# Reading an Interface: Worked Mutants of a Minibinder Against a Molybdenum Cofactor Biosynthesis Protein

## The starting design

The target is a molybdenum cofactor biosynthesis protein from an unclassified Chloroflexota bacterium, possibly one domain of it. The binder is a 72-residue helical minibinder. All structures here are modelled, and every verdict on binding is a prediction from a computed judgement of the interface, not a measurement.

Target sequence: MINLTASILTISDRSYAGTRPDSAGPKIIELLKTKNIAIINYAIVPDEIDLITKKLSEWINEGSSRIIFTTGGTGFAPRDNTPEATKLVIEKETPGISEYIRKKSAEITPHAILSRGISGISKTTLIINLPGSPKAACESIEFIINVLPHAVELIMEDSNSEKNH

Starting binder sequence: NEEAKKEARKALKLLRKNRPEFEKKRKKILKKLYKLLPEGSDPKRNIKHLMDIEWDDAHFVQLEVILEQIIR

Predicted structure:
């Protein structure tokens, strides 16, 4: 695996409406570029399950991104539905990633245990929910960045299996 | 649309080669891109959000991604 590719999806009613700028997306993009990860797609959607699943499915089916990072919608607010939308598109749960993010984040602040973020695999794409704050999102990436190349390699190795039929 | 792609290529070239000149023309460039992009498209929305905020270095990197999306 020579290059990792990622797409970034911000989930925020206010950013979608234009009433609050997306501060997390740009910082995530900047960080990933310093790690030599190519950014394929970036978009903002509101906190609507159907719109979140539609965008995730679009990028999964496009197949250009090995990783999709989402930011926002992982808390306890009534419209925080990113994990629920993510569950609708994933085929295999990868709970160790999200568990590790929460564990490491809790070492910084106990509020981290209030995150409902998940991760999972759909086709050849790994989807990882990140917190909505720029600082927490970037910290989360830093905690897991070193295992992502191998995770992607494993996912792609399975897709390269010879098919008898 | 080819017009949006042509303008995005010009903007990307200027941003990479002469960022101070891009910054002088930033508002005009973003407004032109916005008008050329299809309603409801991700790039159009992304450009709109950049038009209404103060920028730091991360926003220039973000714009490169958006411009590449348009060109693709």
């Amino acid at each position: 695996m020579i290059n990792l590719t990622a797409s970034i999806l911000t989930i925020s009613d206010r950013s979608y409406a234009g009433t609050r700028p997306d501060s997390a997306g740009p910082k995530i993009i900047e960080l990933l570029k310093t790690k030599n990860i190519a950014i394929i797609n970036y978009a903002i959607v509101p906190d609507e399950i159907d719109l979140i699943t539609k965008k995730l499915s679009e990028w999964i089916n496009e197949g250009s991104s090995r990783i999709i990072f989402t930011t926002g919608g992982t808390g306890f607010a009534p419209r925080d539905n990113t994990p629920e939308a993510t569950k609708l598109v994933i085929e295999k749960e990868t709970p160790g990633i999200s568990e590790y993010i929460r564990k490491k984040s809790a070492e910084i602040t106990p509020h981290a245990i209030l995150s409902r973020g998940i991760s999972g695999i759909s086709k050849t794409t790994l989807i990882i929910n990140l917190p909505g704050s720029p600082k927490a999102a970037c910290e989360s990436i830093e905690f897991i960045i070193n295992v992502l190349p191998h995770a992607v390699e494993l996912i792609m190795e399975d897709s390269n299996s010879e098919k008898n039929h | 649309n080819e017009e949006a792609k042509k303008e995005a290529r010009k903007a990307l070239k200027l941003l990479r080669k002469n960022r101070p000149e891009f910054e002088k023309k930033r508002k005009k460039i973003l407004k032109k891109l916005y008008k050329l992009l299809p309603e409801g498209s991700d790039p159009k929305r992304n450009i709109k959000h950049l038009m209404d905020i103060e920028w730091d270095d991360a926003h220039f990197v973000q714009l490169e991604v958006i411009l590449e999306q348009i060109i693709r």

Two binder helices do most of the work. On helix 3, D42 forms a salt bridge with target K55 and touches A43, though target E58 puts a like charge nearby. R45 hydrogen-bonds to target Y16, N46 to the backbone of Y42, and H49 to the backbone of S15. In the following loop, I53 rests on target P21 and D56 pairs with K27. On helix 4, A58, H59 and Q62 sit around target P26, V61 meets K33, V65 meets I39, and Q69 reaches N41 and the backbone of Y42. R72, at the chain's end, hydrogen-bonds to the backbone of I40.

Each mutant below is compared with the parent, the best design so far.

## Mutant R45Y

Problem. In helix 3 of the starting design, R45 becomes tyrosine. R45Y: keep or toss, binding-wise?

Solution. Toss; binding is predicted to worsen, and the parent stays. R45 both touches target Y16 and hydrogen-bonds to it. Y45 keeps the touch but loses the hydrogen bond. With this single change, the likely cost is that lost polar contact, which ring-to-ring packing does not seem to repay.

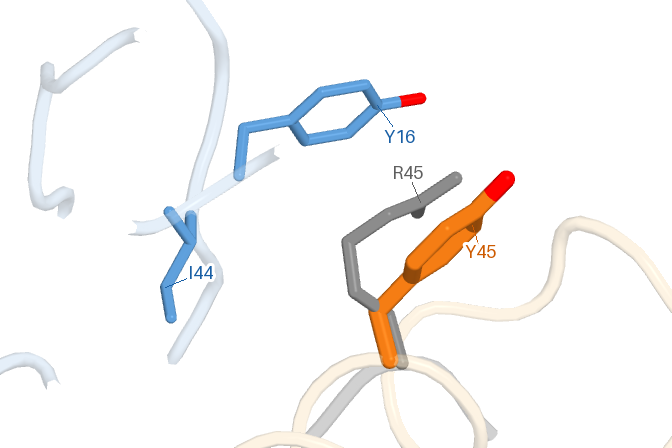
R45Y beside target Y16 and I44, with the old side chain gray, the new one orange and the target's residues blue. Only one of the repeated predictions is pictured each time, with dashes for its possible hydrogen bonds; some don't hold up in repeat predictions, and the text doesn't count them.

## Mutant D42S, Q62S, V65T

Problem. One change falls in helix 3 (D42S) and two in helix 4 (Q62S, V65T). Is the triple favourable or unfavourable for binding?

Solution. Unfavourable, by prediction; the parent stays. S42 hydrogen-bonds to target K55 but cannot form D42's salt bridge. S62 loses I29 and the hydrogen bond to Y42, while T65 still touches I39. H49 gains contacts with P21 and D22, yet D56 loses its salt bridge with K27. Lost charge pairing may contribute, but the three changes are not separated.

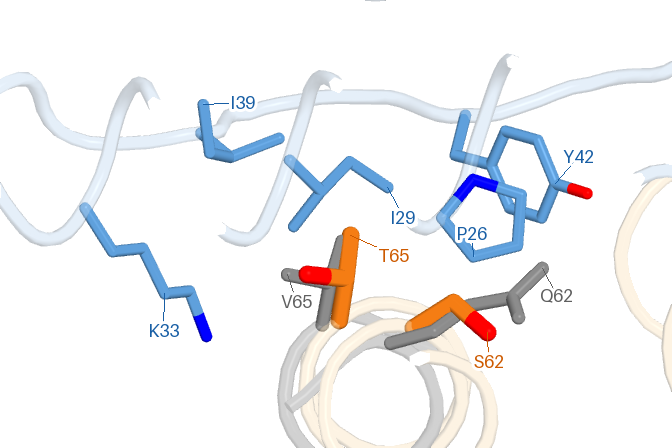
Q62S and V65T near target P26, I29, K33, I39 and Y42.

## Mutant N46D, Q62L, Q69W

Problem. N46 in helix 3 becomes aspartate; in helix 4, Q62 becomes leucine and Q69 tryptophan. Is this variant a poorer binder of the target than the parent?

Solution. Yes, a much poorer binder, as modelled; the parent stays. D46 still touches target Y42 but loses the hydrogen bond to its backbone. L62 also gives up a hydrogen bond to Y42, and W69 makes only glancing contact with I40, N41 and Y42 where Q69 had bonded to the Y42 backbone. The likely theme is lost polar contact around Y42, with no single change to blame.

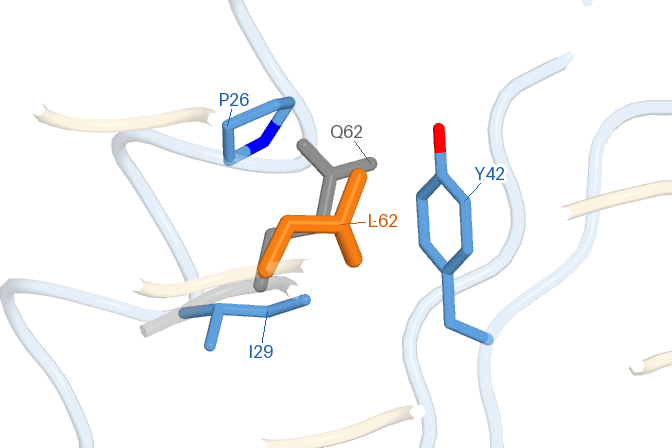
Q62L near target P26, I29 and Y42.

## Mutant I53Q, A58Y, V65P

Problem. I53 in the loop becomes glutamine; in helix 4, A58 becomes tyrosine and V65 proline. What happens to binding?

Solution. It likely goes down, and by a lot; the parent stays. The whole modelled pose shifts. Q53 trades target P21 for G18, Y58 keeps none of A58's contacts with P26, K27 and E30, and P65 leaves I39 for P26 and I29. R45 loses Y16 and ends up near K55, a like charge. Proline tends to disrupt helices, which may contribute, though the trial cannot single it out.

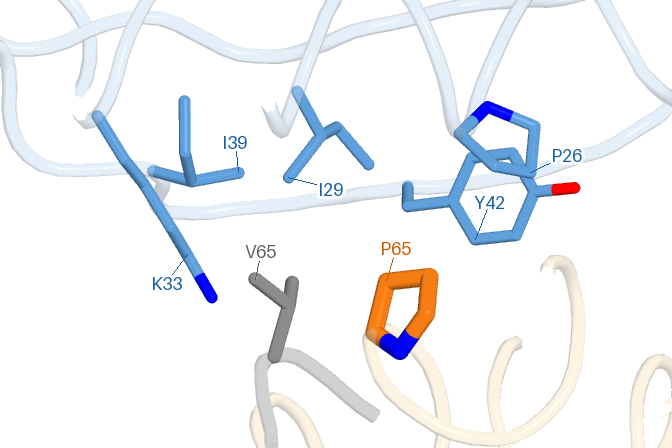
V65P near target P26, I29, K33, I39 and Y42.

## Mutant Q62A

Problem. In helix 4 of the starting design, Q62 alone becomes alanine. Q62A: keep or toss?

Solution. Keep; binding is predicted to improve greatly, and Q62A joins the parent. This is surprising on paper: A62 touches only target P26, giving up I29, Y42 and a hydrogen bond to Y42. H49 gains contacts with P21 and D22, but it gained the same ones in the losing triple with Q62S. The contacts therefore don't explain the size of the gain.

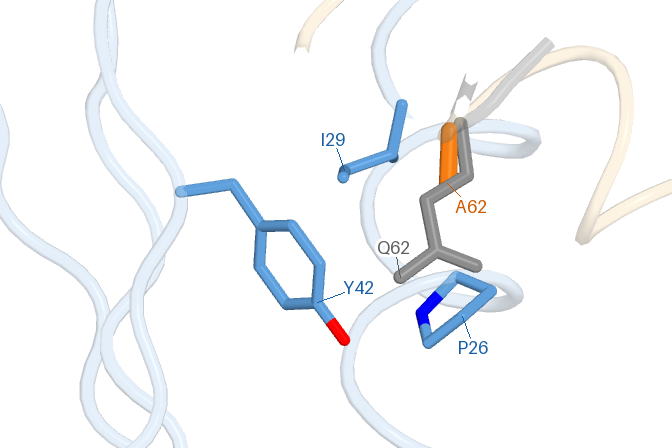
Q62A near target P26, I29 and Y42.

## Mutant I66L

Problem. The parent now carries Q62A. I66, also in helix 4, becomes leucine. Is this favourable or unfavourable for binding?

Solution. Strongly unfavourable, as predicted; the parent stays. L66 still touches target Y42, just as I66 does. The losses lie elsewhere: D42 leaves A43, N46 leaves Y42, and H49 loses its hydrogen bond to the backbone of S15. Leucine has the same atoms as isoleucine but branches differently, so shape is the probable issue.

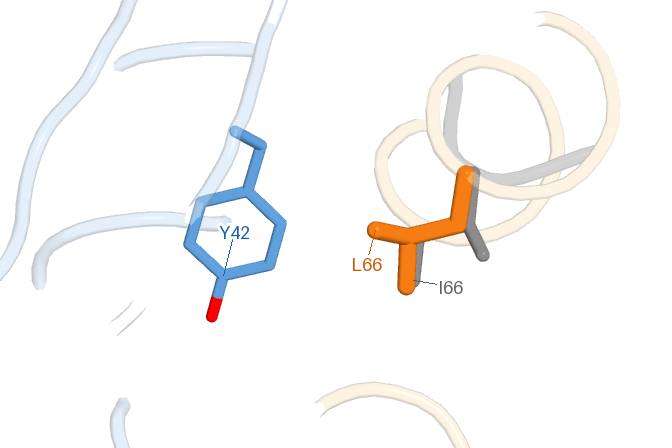
I66L beside target Y42.

## Mutant A58Y

Problem. A58, near the start of helix 4, becomes tyrosine, this time alone. Is the variant a poorer binder than the parent?

Solution. Yes, a poorer binder by prediction; the parent stays. Y58 touches more of the target than A58 did, adding S23 and E30 to P26 and K27. More contact does not mean a better predicted interface here. A plausible reading is that the large ring crowds a place that suits a small side chain.

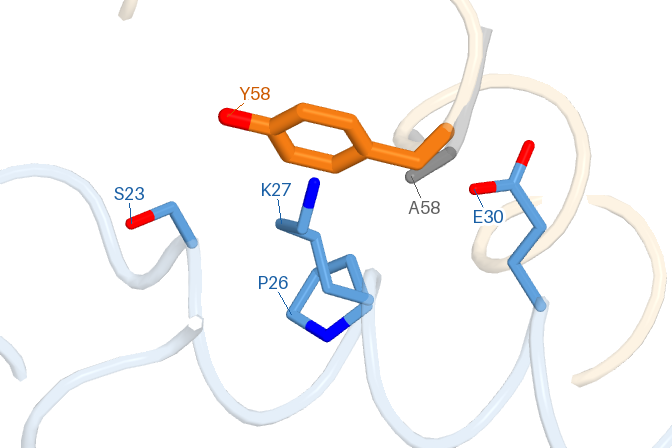
A58Y near target S23, P26, K27 and E30.

## Mutant A58Q, V65L, Q69L

Problem. Three helix 4 residues change: A58 to glutamine, V65 to leucine and Q69 to leucine. What happens to binding?

Solution. It likely drops sharply; the parent stays. Q58 loses target P26, L65 keeps I39 and adds I29, and L69 still touches N41 but can no longer hydrogen-bond to it. H49 also loses P21 and D22. Replacing a polar side chain with a greasy one beside N41 is a likely cost, but its share is unknown.

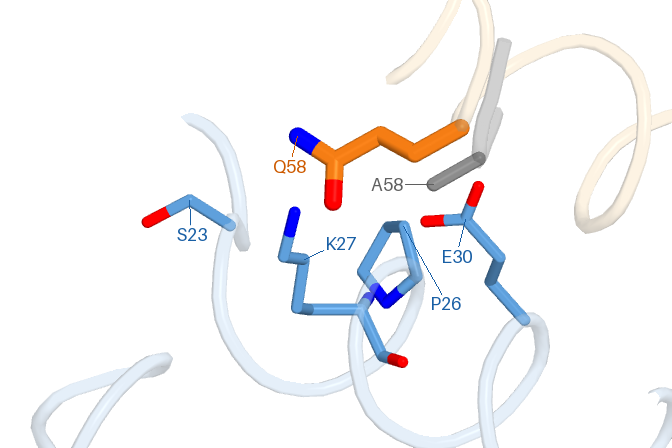
A58Q near target S23, P26, K27 and E30.

## Mutant V61L, E64L, Q69L

Problem. Three more helix 4 positions, V61, E64 and Q69, all become leucine. V61L, E64L, Q69L: keep or toss?

Solution. Toss; binding is predicted to worsen greatly, and the parent stays. L61 keeps target K33 and adds E30. E64 had a salt bridge with K33, while L64 has no steady contact. L69 again loses the hydrogen bond to N41. Leucine cannot replace charge or polarity, which probably matters here, though the three effects remain mixed.

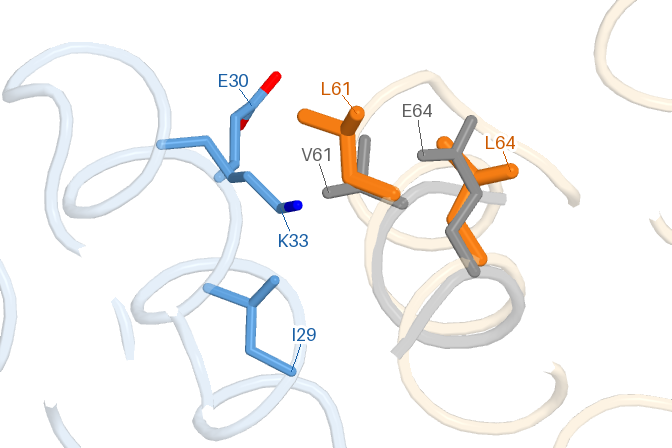
V61L and E64L near target I29, E30 and K33.

## Mutant M51Q, D57H, E64D

Problem. M51 in the loop becomes glutamine; in helix 4, D57 becomes histidine and E64 aspartate. Is the triple favourable or unfavourable for binding?

Solution. Favourable, by prediction; all three changes join Q62A in the parent. Position 51 has no steady target contact before or after. D57 only grazed target E30, while H57 hydrogen-bonds to it. D64 is shorter than E64 and scarcely reaches K33. Removing a negative charge beside E30 may help, but the trial does not isolate D57H.

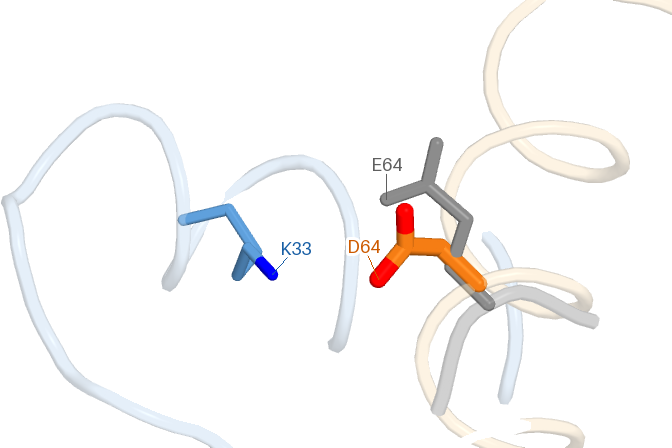
E64D beside target K33.

## Mutant R45Y, I66Q, R72K

Problem. From this updated parent, R45 in helix 3 becomes tyrosine, I66 in helix 4 glutamine, and R72 at the chain's end lysine. Is the variant a poorer binder than the parent?

Solution. Yes, a far poorer one, as computed; the parent stays. The model settles on no reliable placement for the variant, so there are no new contacts to compare. At stake were R45's hydrogen bonds to Y16, I66's contact with Y42 and R72's hydrogen bond to the backbone of I40. Which loss matters most cannot be told.

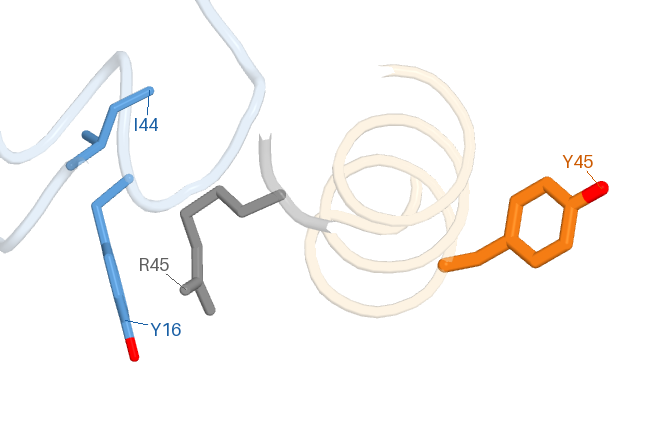
R45Y laid onto the earlier design's pose, with target Y16 and I44.

## Mutant R45P, H49Y, D56Y

Problem. R45 and H49 in helix 3 become proline and tyrosine, and D56 in the loop becomes tyrosine. What happens to binding?

Solution. It likely falls steeply; the parent stays. Again the variant gets no dependable modelled placement. The parent's R45 bonds to target Y16, H49 to Y42, and D56 pairs with K27. Proline within a helix is a plausible source of trouble, but the other two changes could share the blame.

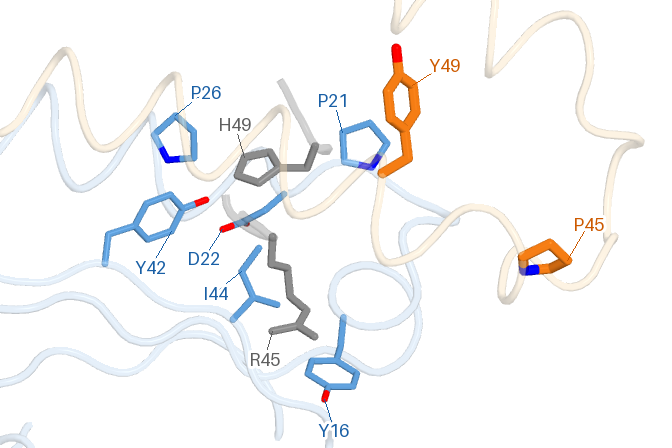
H49Y and R45P laid onto the earlier design's pose, with target Y16, P21, D22, P26, Y42 and I44.

## Mutant R45L, N46M, H59W

Problem. In helix 3, R45 becomes leucine and N46 methionine; in helix 4, H59 becomes tryptophan. Keep or toss?

Solution. Toss; binding is predicted to be much worse, and the parent stays. L45 touches target Y16 but makes no hydrogen bond. M46 spreads over Y42, A43 and I44 yet loses the bond to the Y42 backbone. W59 gains D22 and Y42 beside P26. Greasy contact increases while polar contact disappears, and that exchange probably hurts.

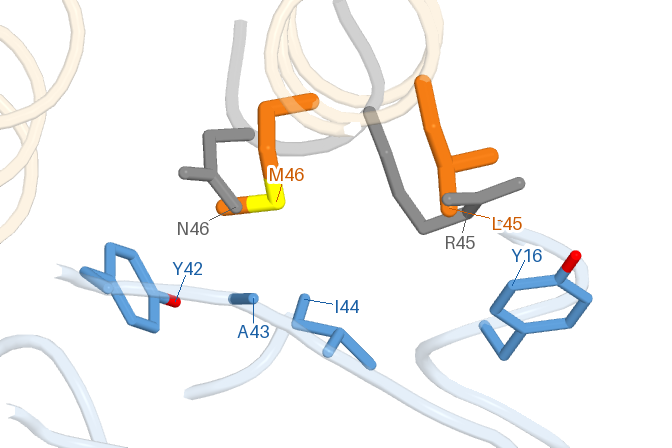
N46M and R45L near target Y16, Y42, A43 and I44.

## Mutant D42Q, H49N, R72W

Problem. In helix 3, D42 becomes glutamine and H49 asparagine; at the chain's end, R72 becomes tryptophan. Is this favourable or unfavourable for binding?

Solution. Unfavourable, by prediction; the parent stays. Q42 hydrogen-bonds to the backbone of target I44 but loses the salt bridge with K55. N49 bonds to the backbones of S15 and D22 and still touches I44. W72 has no steady contact, so R72's bond to the I40 backbone is gone. Losing the two charged side chains may outweigh what N49 offers, though the trial cannot prove it.

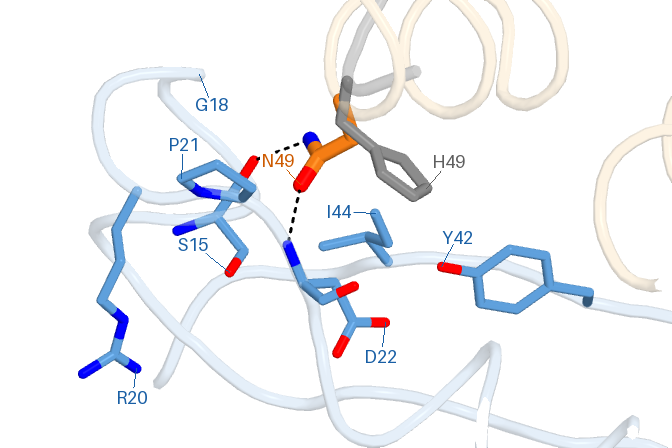
H49N near target S15, G18, R20, P21, D22, Y42 and I44.

## Mutant R45W, A58V, Q69N

Problem. R45 in helix 3 becomes tryptophan; in helix 4, A58 becomes valine and Q69 asparagine. Is the variant a poorer binder than the parent?

Solution. Yes, much poorer, as modelled; the parent stays. W45 touches target Y16 without hydrogen-bonding. V58 keeps P26, K27 and E30 but not the hydrogen bond from A58's own backbone to E30. N69, one carbon shorter, bonds to N41 but no longer reaches Y42. D56 also loses its salt bridge with K27. Lost polar contacts are a likely cause, shared in unknown proportions.

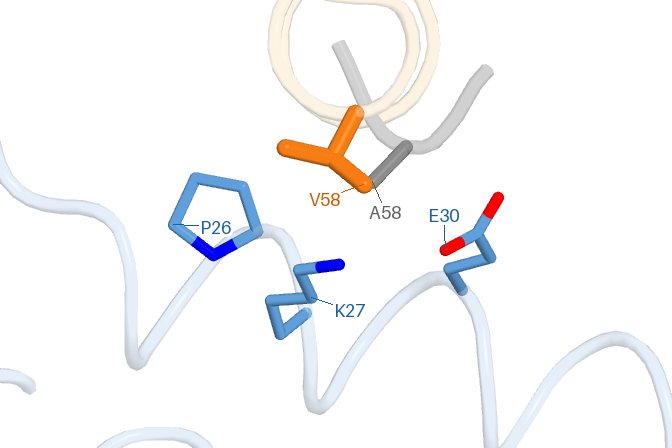
A58V near target P26, K27 and E30.

## Mutant D42E, N46R, I66L

Problem. In helix 3, D42 becomes glutamate and N46 arginine; in helix 4, I66 becomes leucine. What happens to binding?

Solution. It likely goes down, by a wide margin; the parent stays. E42 keeps the negative charge but not the salt bridge with target K55, bonding instead to the backbone of I44. R46 bonds to Y42's side chain rather than its backbone. L66 loses steady contact altogether. I66L was predicted to be harmful alone, so it may well contribute here.

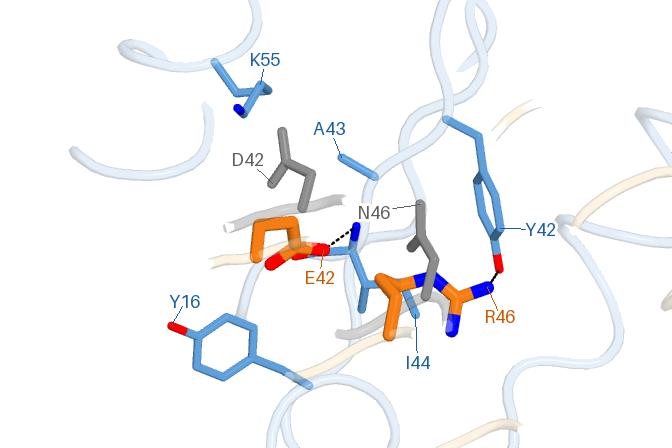
N46R and D42E near target Y16, Y42, A43, I44 and K55.

## Mutant I66V

Problem. I66 in helix 4 becomes valine, with nothing else altered. I66V: keep or toss?

Solution. Toss; binding is expected to worsen, and the parent stays. V66 touches target Y42 just as I66 does, and no other contact is seen to change. Valine is one carbon smaller, so it probably fills the space against Y42 less completely.

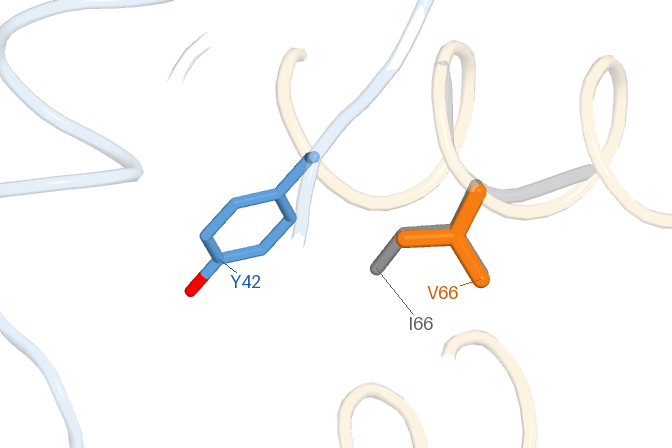
I66V beside target Y42.

## Mutant I53T, I66V, R72H

Problem. I53 in the loop becomes threonine, I66 in helix 4 valine, and R72 at the chain's end histidine. Favourable or unfavourable for binding?

Solution. Strongly unfavourable, by prediction; the parent stays. T53 still touches target P21 and V66 still touches Y42, but H72 has no steady contact, and Q69 loses N41. The shorter H72 probably cannot replace R72's reach to the I40 backbone. I66V was already predicted to be unfavourable alone.

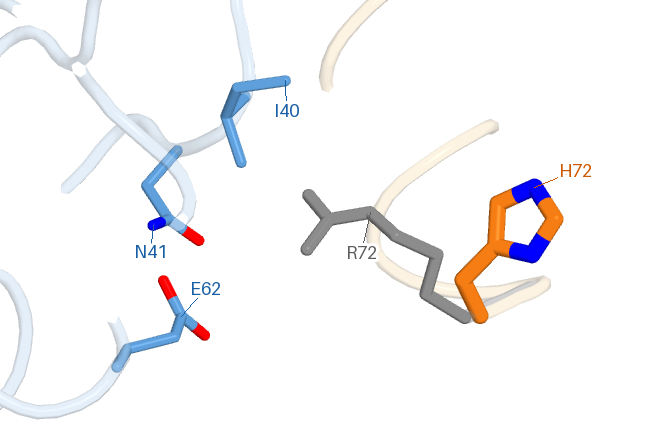
R72H near target I40, N41 and E62.

## Mutant E23D, K27P, H49N

Problem. Two changes fall in helix 2 of the binder, E23D and K27P, and one in helix 3, H49N. Is this variant a poorer binder than the parent?

Solution. No, it is a better binder by prediction; all three changes are carried forward. The binder's positions 23 and 27 have no steady target contact before or after. N49 gives up H49's contacts with P21 and Y42, but hydrogen-bonds to the backbones of S15 and D22 and stays on I44. A small polar side chain seems to suit this spot, yet the same N49 contacts appeared in a losing triple, so the gain cannot be credited to H49N alone.

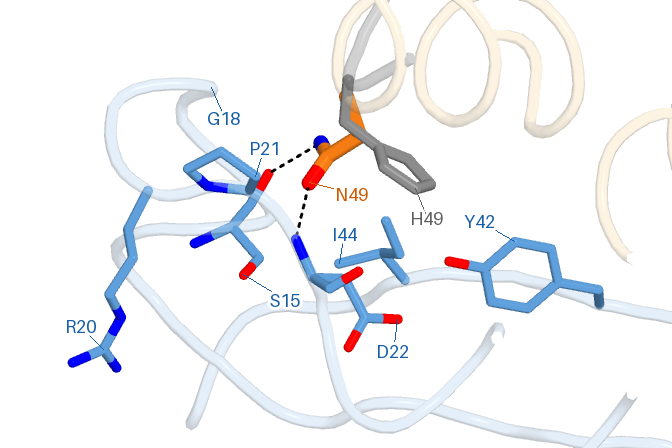
H49N near target S15, G18, R20, P21, D22, Y42 and I44.

## The final design

The last parent is the overall best, predicted to bind far better than the start. It carries Q62A, M51Q, D57H, E64D, E23D, K27P and H49N.

Final binder sequence: NEEAKKEARKALKLLRKNRPEFDKKRPKILKKLYKLLPEGSDPKRNIKNLQDIEWDHAHFVALDVILEQIIR

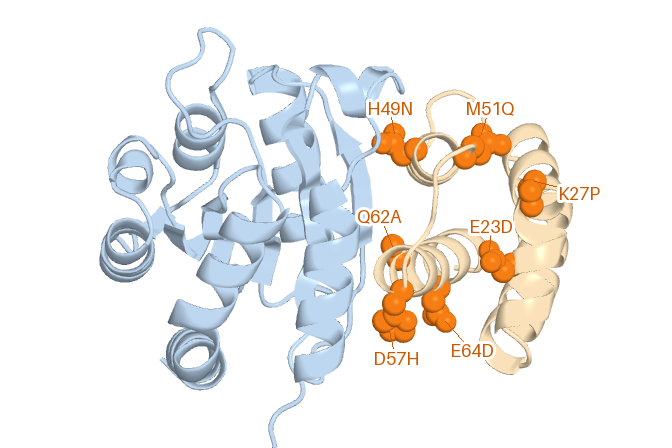
The whole final complex, with the target pale blue, the binder pale orange and the side chains that differ from the start as orange spheres.

## What this target wants from a binder

The predictions favor a polar helix 3 facing target Y16, Y42 and K55. Arginine at 45 is the best supported choice: tyrosine alone is worse, and every other replacement sits in a losing group. Asparagine at 46, bonding to the Y42 backbone, and aspartate at 42, pairing with K55, look worth keeping, though their replacements were only tried in company. At 49, asparagine is promising but unproven by itself.

Helix 4 wants careful sizing. Alanine at 62 has the clearest support. Alanine at 58 is favored over tyrosine, even though tyrosine touches more. Isoleucine at 66 is favored over both leucine and valine, so small differences in shape matter against Y42. Valine at 65, near I39, and glutamine at 69, near N41 and Y42, are sensible to retain, with the doubt that comes from mixed trials. The same holds for isoleucine at 53 and arginine at 72, which reaches the I40 backbone. Near target E30, histidine at 57 may serve better than aspartate.

What to avoid, on these predictions, is trading hydrogen bonds and salt bridges for greasy bulk, or judging a change by how much it touches. Only Q62A, R45Y, A58Y, I66L and I66V were tested alone; the other lessons are best treated as leads for single-change tests.